# Side-chain replacements in a nanobody directed at a LytTR-type domain

The target is an HTH LytTR-type domain-containing protein from an unclassified Flavihumifer-group bacterium, listed as Flavihumibacter; the sequence may represent a single domain. Its site combines a short strand, neighbouring helices and loops, and the end of the chain.

Target sequence: MDTALVLLCIQRRLHKINVQEILFLKASGRYCTLHTDSKKIKMLLNLGKLSQQLPARHFSRVHRGYLVAWEKIKQITSKWILIGNEKIPLTRGGRKILFQLLSC

Starting binder, a 120-residue nanobody (VHH): EVQLVESGGGLVQAGGSLRLSCAASGFTISRSAMYWYRQAPGKEREWVAAILVRRSTTYADSVKGRFTISRDNSKNTVYLQMNSLKPEDTAVYYCNVLARIGRGSFPRYWGQGTQVTVSS

In silico complex, binder last:
């Protein structure tokens, strides 16, 4: 999977985003915030729709409010994952997903 | 304490082969998913291959059929056999692990990398 630019239509504006820079996306009410190494982009779009525009092989929905880039995870524990400087909590379902990804 | 040390890189002509090794210490590779990544100059690091705990393997499309990941649990070492090399395969190759440390914790570790250069 090479570097890919994704065009996202956010509030009727086009944004070019390098997929390899994305750490995670976080839902917050009606908004979704896309976190990269350098910036945050707030979008009036739900997380489910946004995840459909991203390469599914590289992202995992580990929490109802979080979609994370697999290769950007620094550590996985039973309670949280560390990505960037953030500890993202894991649900029971999120742990199951990550364990399956490690085990096959 | 955990270390990953890559070796086996070098200069090779297009069409040639190299075998990379990733020697692991401080954890047991048989219980951890192991990965190879590469980074060409001026480009982002990209995933190349994975070998999972039960030996299932997967590959990036650009290397399928040419590269083979394997491991030797007795030597605590992961290998990347690279055949039919192309100039586009020129990169620093890194091994990577989400190492199983005790129960319920899988910190990620990277090796320092080994340079592979494929000349035409």
């Amino acid at each position: 999977m090479d570097t890919a630019l994704v065009l996202l239509c956010i509030q009727r504006r086009l944004h070019k985003i390098n997929v390899q820079e994305i750490l995670f996306l976080k839902a917050s009410g009606r908004y979704c915030t896309l976190h990269t190494d350098s910036k945050k982009i707030k979008m009036l779009l739900n997380l489910g729709k946004l995840s459909q525009q991203l390469p599914a092989r590289h992202f995992s929905r580990v929490h109802r409010g979080y979609l994370v880039a697999w290769e950007k995870i620094k550590q996985i524990t039973s309670k949280w994952i560390l990505i960037g400087n953030e500890k993202i909590p894991l649900t029971r379902g999120g742990r199951k997903i990550l364990f399956q990804l490690l085990s096959c | 304490e955990v270390q990953l040390v890559e070796s086996g890189g070098g200069l090779v002509q297009a069409g040639g082969s190299l075998r990379l090794s990733c020697a692991a210490s401080g954890f047991t590779i048989s219980r951890s998913a192991m990965y190879w990544y590469r980074q060409a100059p001026g480009k982002e690091r990209e995933w190349v291959a994975a070998i999972l705990v039960r030996r299932s393997t997967t590959y990036a499309d650009s290397v399928k059929g040419r590269f083979t990941i394997s491991r030797d649990n007795s030597k605590n070492t992961v290998y990347l056999q690279m055949n039919s090399l192309k100039p586009e395969d020129t990169a620093v190759y890194y091994c990577n692990v989400l190492a199983r440390i005790g129960r319920g914790s899988f910190p990620r570790y990277w090796g320092q990398g080994t340079q592979v250069t494929v000349s035409s």

Numbering is sequential along each chain and follows no antibody scheme. Each round modifies the working design, the best so far, and is compared with it. All structures and changes in binding are computed, not measured.

## Round 1: S105E+P107T

In the binder's CDR3, S105 hydrogen-bonds to target Q75, and P107 rests against the same residue. Bearing S105E+P107T, the binder is predicted to bind more strongly and becomes the working design. E105 lies against target T77, T107 only grazes the strand, and binder F106 gains contact with target I76. Removing proline may help the loop settle along the strand, although neither replacement is tested alone.

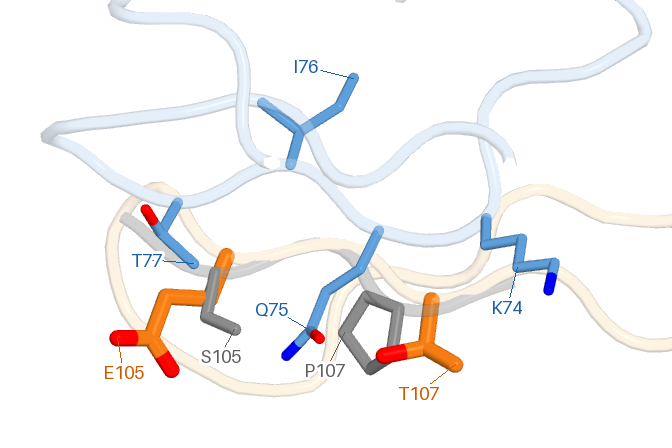
S105E+P107T beside target K74, Q75, I76 and T77, with old side chains gray, new ones orange and target residues blue. The close-ups each come from a single predicted structure, whose polar contacts are dashed; the discussion ignores those that don't recur across predictions.

## Round 2: L52I+F106Y+R108G

Binder L52 touches target C104. F106 pairs its backbone with target I76 and contacts F99 and L102, while R108 hydrogen-bonds to the target backbone at W70, I73 and K74. The variant is a large predicted regression from the working design. No reliable pose emerges; losing the arginine side chain is a plausible cause.

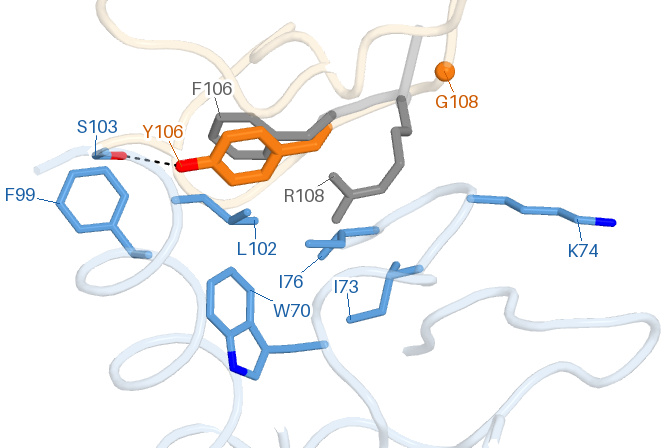
F106Y+R108G near target W70, I73, K74, I76, F99 and L102.

## Round 3: F106S+R108W

Binder F106 and R108, both paired with the target strand, now become serine and tryptophan. Binding is evaluated for this pair, which is predicted to hurt it severely. The binder again cannot be placed with confidence. Serine offers little nonpolar surface, and tryptophan probably cannot reproduce arginine's hydrogen bonds.

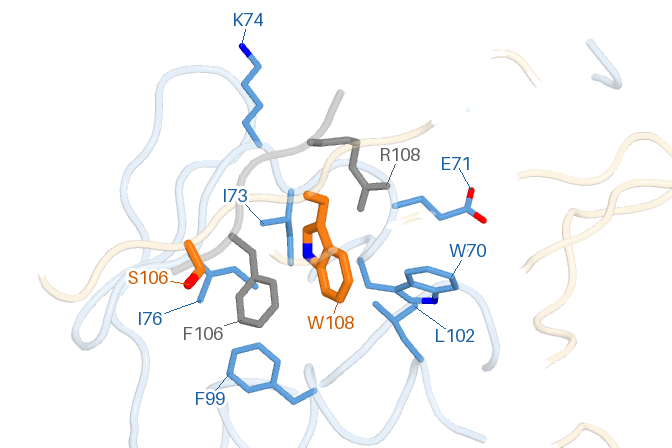
F106S+R108W near target W70, E71, I73, I76 and F99.

## Round 4: L52E+F106L

Binder L52 lies against target C104, and F106 against target I76, F99 and L102. With L52E+F106L, the binder is expected to bind less strongly. E52 merely brushes target S103, while L106 trades target L102 for C104. Binder Y35 and L98 also lose their contacts with target W70, which may contribute to the decline.

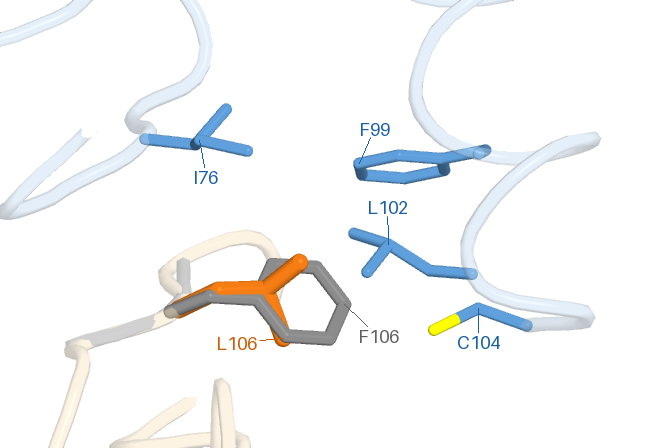
F106L among target I76, F99, L102 and C104.

## Round 5: V53I+R103K+G104H

V53 in CDR2 touches target S103; in CDR3, R103 has no steady partner and G104 skims the target around S78. The combination is a predicted improvement and is carried forward. I53 adds packing and a backbone hydrogen bond with target L102, H104 meets target S78 and F99, and K103 remains free. Binder R54 and S56 gain backbone bonds to the target's final residues, so both loops may contribute.

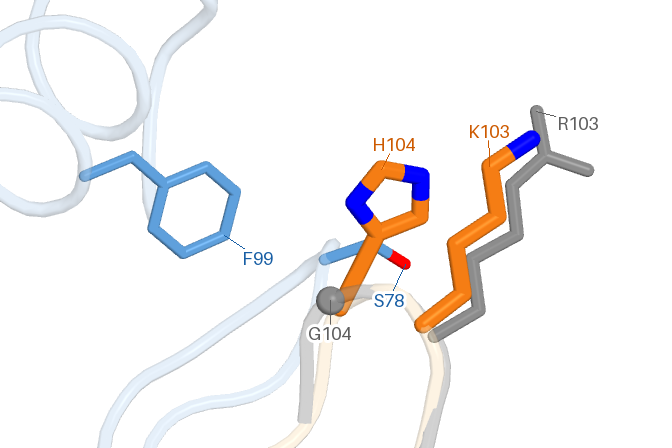
R103K+G104H with target S78 and F99.

## Round 6: R54L+L98T

Binder R54 pairs its backbone with target S103, and L98 contacts target L102. On evaluation, R54L+L98T hurts predicted binding. Both new residues keep those contacts, though neighbouring CDR2 contacts rearrange. Threonine may suit the nonpolar patch less well, but the contacts offer no clear explanation.

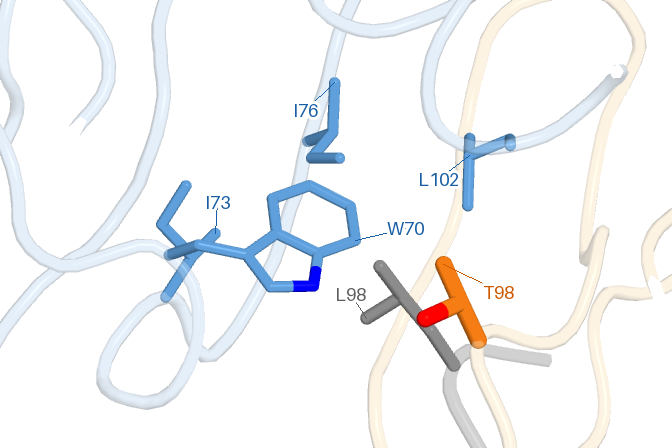
L98T near target W70, I73, I76 and L102.

## Round 7: A99L+F106A

Binder A99 makes no lasting contact, whereas F106 sits against target I76, F99 and L102. Carrying A99L+F106A, the binder is predicted to bind more strongly, and both replacements are kept. A106 gives up target L102 but retains I76, including the backbone bond, and F99. L99 finds no partner, while framework Y37 gains a hydrogen bond to the backbone of target E71. The ring at 106 thus appears dispensable, although the source of the gain is unclear.

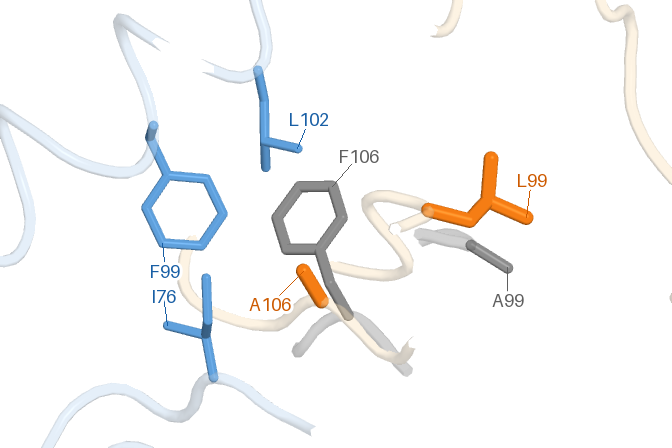
A99L+F106A with target I76, F99 and L102.

## Round 8: L98M+R108M

Binder L98 contacts target W70 and L102, and the R108 side chain bonds to the target backbone at W70 and I73. The double methionine variant is a predicted regression. The pose shifts: M98 leaves target W70 for I73 and K74, and M108 holds only target K74. Methionine's side chain cannot donate hydrogen bonds, which probably explains part of the loss.

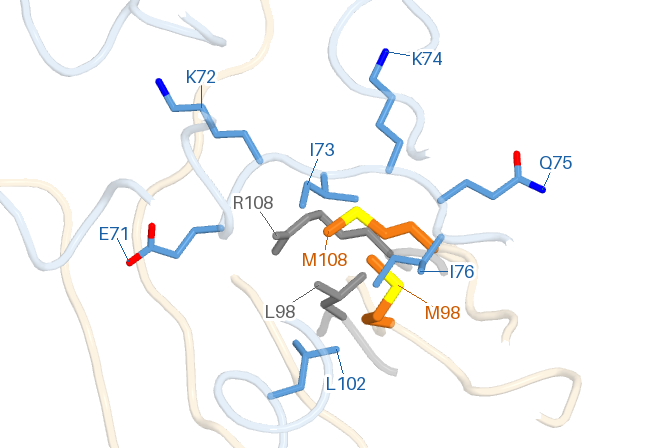
L98M+R108M beside target E71 through I76 and L102.

## Round 9: S56P+T58Y

Neither S56 nor T58, both in CDR2, steadily touches the target in the working design. Binding is evaluated for S56P+T58Y, which is predicted to help and is adopted. Y58 lies against target R57, H58 and E71 and hydrogen-bonds to E71, whereas P56 scarcely reaches the target. Binder W47 and R55 gain hydrogen bonds to target Q20 and C104, respectively. Tyrosine's reach plausibly extends the interface, though proline may also help by shaping the loop.

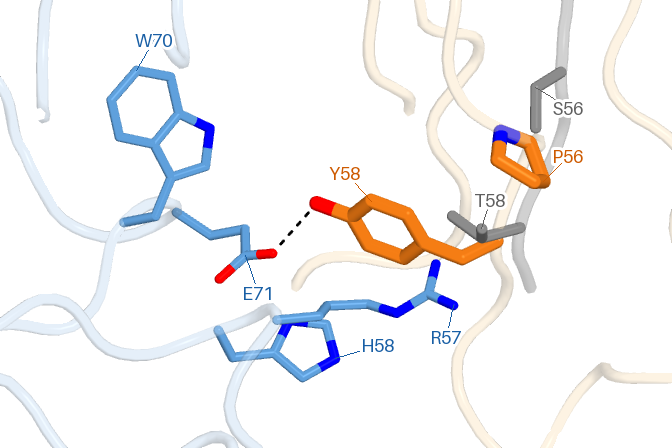
S56P+T58Y near target R57, H58, W70 and E71.

## Round 10: H104N+T107N

Binder H104 now hydrogen-bonds to target R95 and the S78 backbone, while T107 grazes target K74 and Q75. Bearing H104N+T107N, the binder has about the same predicted strength, and the working design stands. N104 reproduces histidine's contacts, suggesting that either polar residue can serve. N107 gains a hydrogen bond to target Q75, while binder R45 loses its bond to target K72.

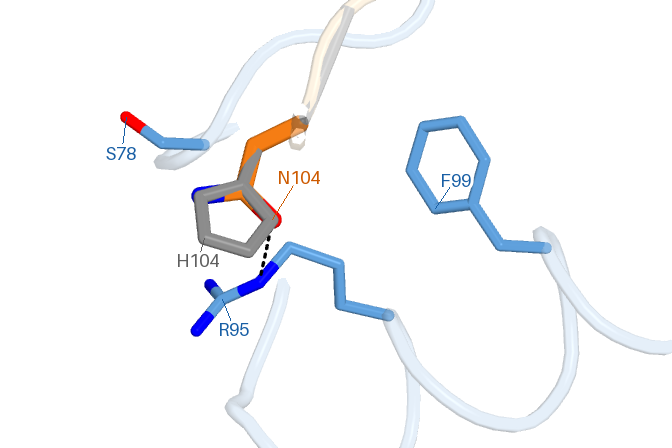
H104N beside target S78, R95 and F99.

## Round 11: L52F+R55Y+A106R

Binder L52 brushes target C104, R55 bonds to that residue's backbone, and A106 rests on target I76 and F99. In the prediction, this variant falls far below the working design. It yields no dependable pose. Arginine may fit poorly against the nonpolar patch, but the CDR2 replacements could share responsibility.

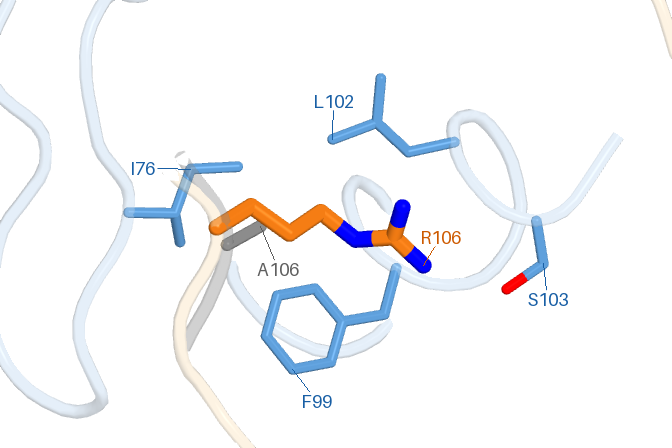
A106R near target I76, F99, L102 and S103.

## Round 12: Y58A+H104D

Binder Y58 covers target R57, H58 and E71, and H104 engages target S78 and R95. Evaluated together, the replacements greatly hurt modelled binding. D104 forms a salt bridge with target R95, but A58 has no steady contact. The new charge pair apparently cannot compensate for the missing ring.

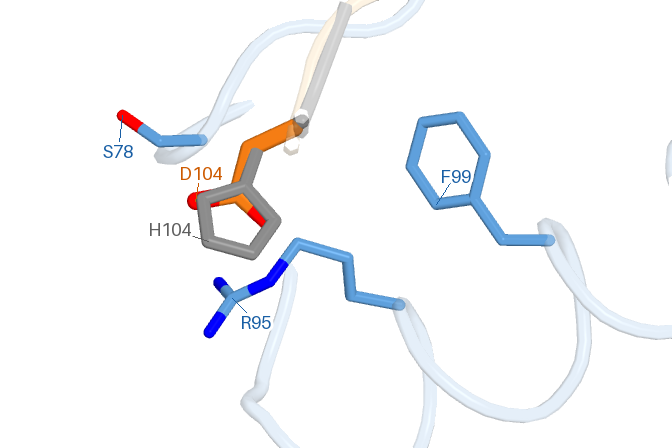
H104D beside target S78, R95 and F99.

## Round 13: Y35G+R55G+Y58V

Binder Y35, in CDR1, hydrogen-bonds to target W70, as R55 does to target C104 and Y58 to target E71. With all three replaced, the binder is predicted to bind far less strongly. Neither glycine holds a contact, and V58 only skims target R57. The smaller residues probably cannot span the gap, though their individual costs are unresolved.

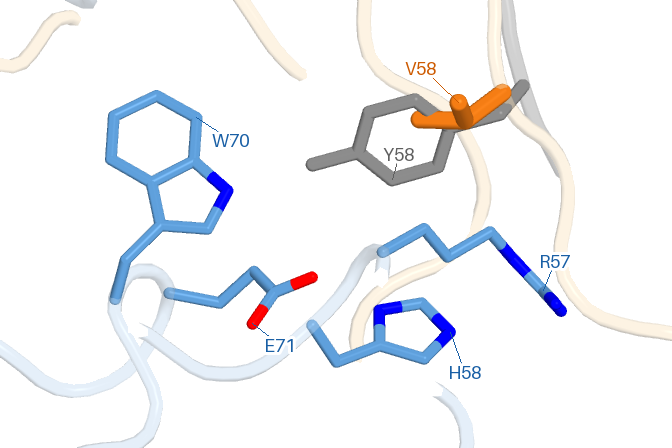
Y58V near target R57, H58, W70 and E71.

## Round 14: Y35F+L98I

Binder Y35 and L98 both meet target W70, by a hydrogen bond and by packing, respectively. Y35F+L98I is a large computed regression. The binder changes position, with F35 against target W70 and E71 but lacking the bond, and I98 against target I76 and L102. The hydroxyl, leucine's shape or both may be needed to seat the binder.

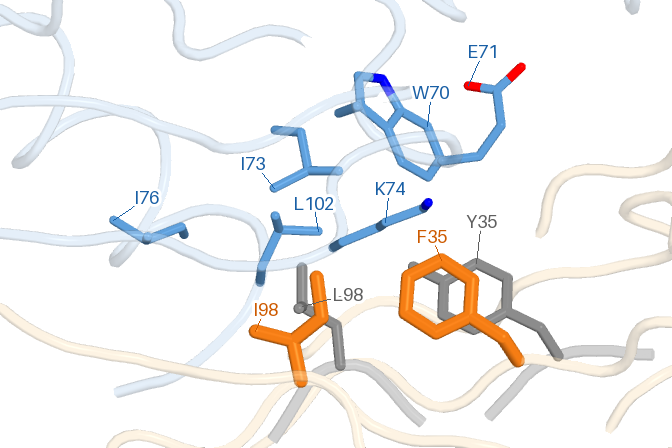
Y35F+L98I among target W70, E71, I76 and L102.

## Round 15: Y58E+H104G

Binder Y58 lies across target R57, H58 and E71, and H104 against target S78 and R95. Binding is evaluated for Y58E+H104G, which is expected to weaken it greatly. E58 forms a salt bridge with target R57 but loses the other partners, and G104 makes only glancing contact. As in round 12, charge pairing seems a poor exchange for lost packing.

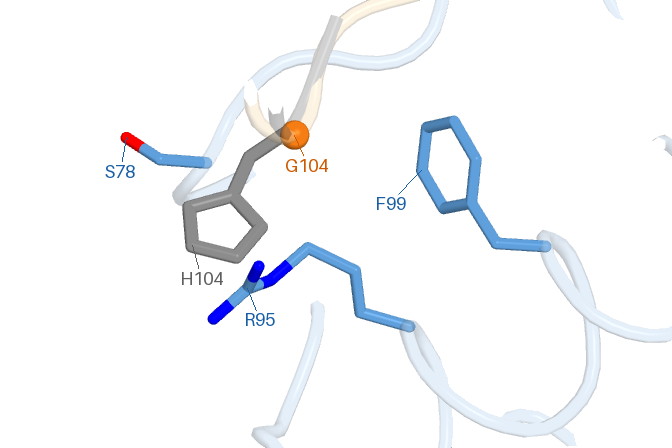
H104G beside target S78, R95 and F99.

## Round 16: R55I+R108M

Both binder arginines donate hydrogen bonds to the target backbone, R55 at C104 and R108 at W70 and I73. Bearing R55I+R108M, the binder has much weaker predicted binding. I55 rests on target R57, and M108 keeps only target K74. The loss of the side-chain bonds is the likely reason, consistent with round 8.

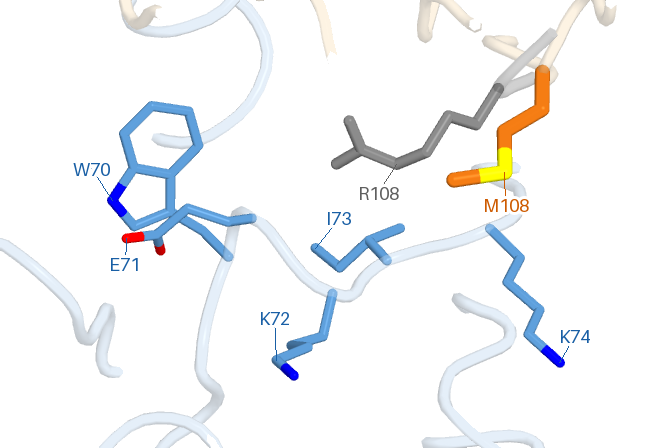
R108M alongside target W70 through K74.

## Round 17: Y35Q+I53L

Binder Y35 bonds to target W70, while I53 contacts target S103 and C104. The pair is a predicted step back from the working design. Q35 touches target W70 and E71 without the hydrogen bond, and L53 holds target S103 but releases C104. Either loss could account for the result.

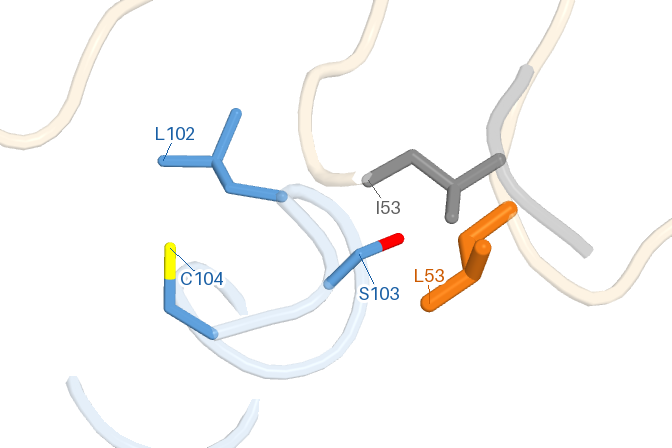
I53L beside target L102, S103 and C104.

## Round 18: E105V+A106D+T107L

Binder E105 and T107 lightly touch the target along its strand, flanking A106, which sits on target I76 and F99. When evaluated, this set severely hurts predicted binding. No trustworthy pose results. Burying aspartate against nonpolar residues would be costly, although its effect cannot be separated from those of its neighbours.

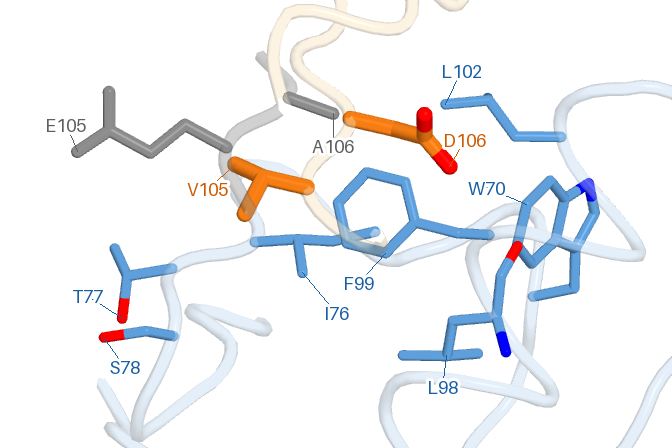
E105V+A106D, laid onto the working design's pose, near target I76, T77, F99 and L102.

## Round 19: L52F+Y58T+R108K

Binder L52 grazes target C104, Y58 covers target R57, H58 and E71, and R108 bonds to the target backbone at W70, I73 and K74. This variant is a predicted regression. K108 still bonds to the backbone, with target E71 replacing W70, while F52 and T58 make only faint contact. Lysine may partly substitute for arginine, leaving the missing tyrosine as a likely cost.

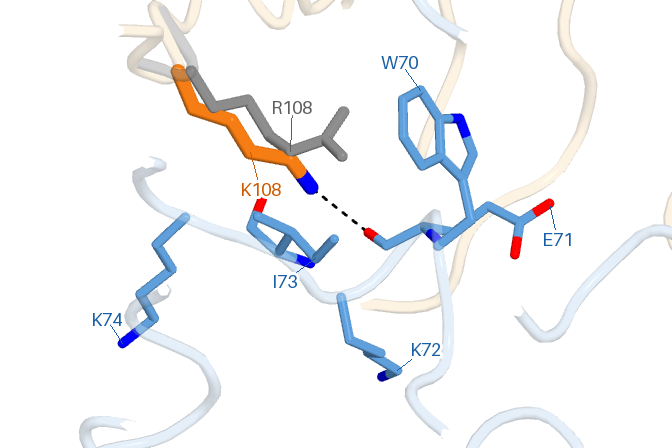
R108K alongside target W70 through K74.

## The final design and what the target favors

The best design is that of round 9, which carries V53I+S56P+T58Y+A99L+R103K+G104H+S105E+F106A+P107T. It is predicted to bind far better than the starting nanobody, and its interface is modelled with confidence.

Final sequence: EVQLVESGGGLVQAGGSLRLSCAASGFTISRSAMYWYRQAPGKEREWVAAILIRRPTYYADSVKGRFTISRDNSKNTVYLQMNSLKPEDTAVYYCNVLLRIGKHEATRYWGQGTQVTVSS

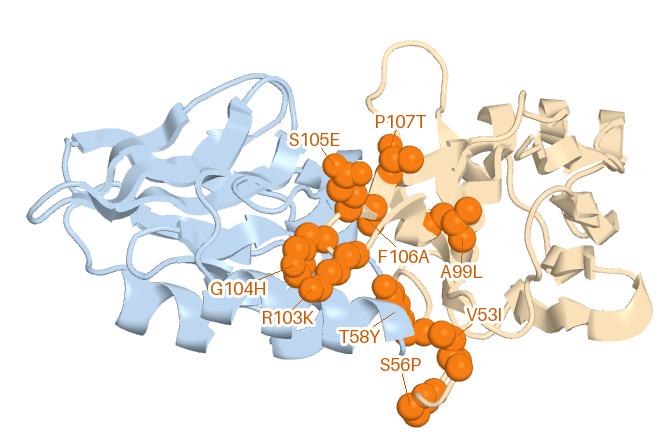
The final complex, with the target pale blue, the binder pale orange and side chains that differ from the start as orange spheres.

Because every round combines replacements, preferences at single positions remain inferences. The predictions favor a CDR3 that pairs its backbone with target K74, I76 and S78. Within that loop they favor arginine at 108 to reach backbone carbonyls, a nonpolar residue at 106, where alanine suffices, and histidine or asparagine at 104 facing target R95. Around target W70 and E71, they favor binder Y35 and Y58 for reach and hydrogen bonding, with L98 supplying nonpolar packing. Binder I53, R54 and R55 hold the end of the target chain, and framework Y37, R45 and W47 extend the interface.

The predictions disfavor combinations that put a charge at binder position 106, remove the hydrogen-bond donors at 55 or 108, or replace Y35, Y58 or L98, even when the exchange looks conservative or creates a salt bridge.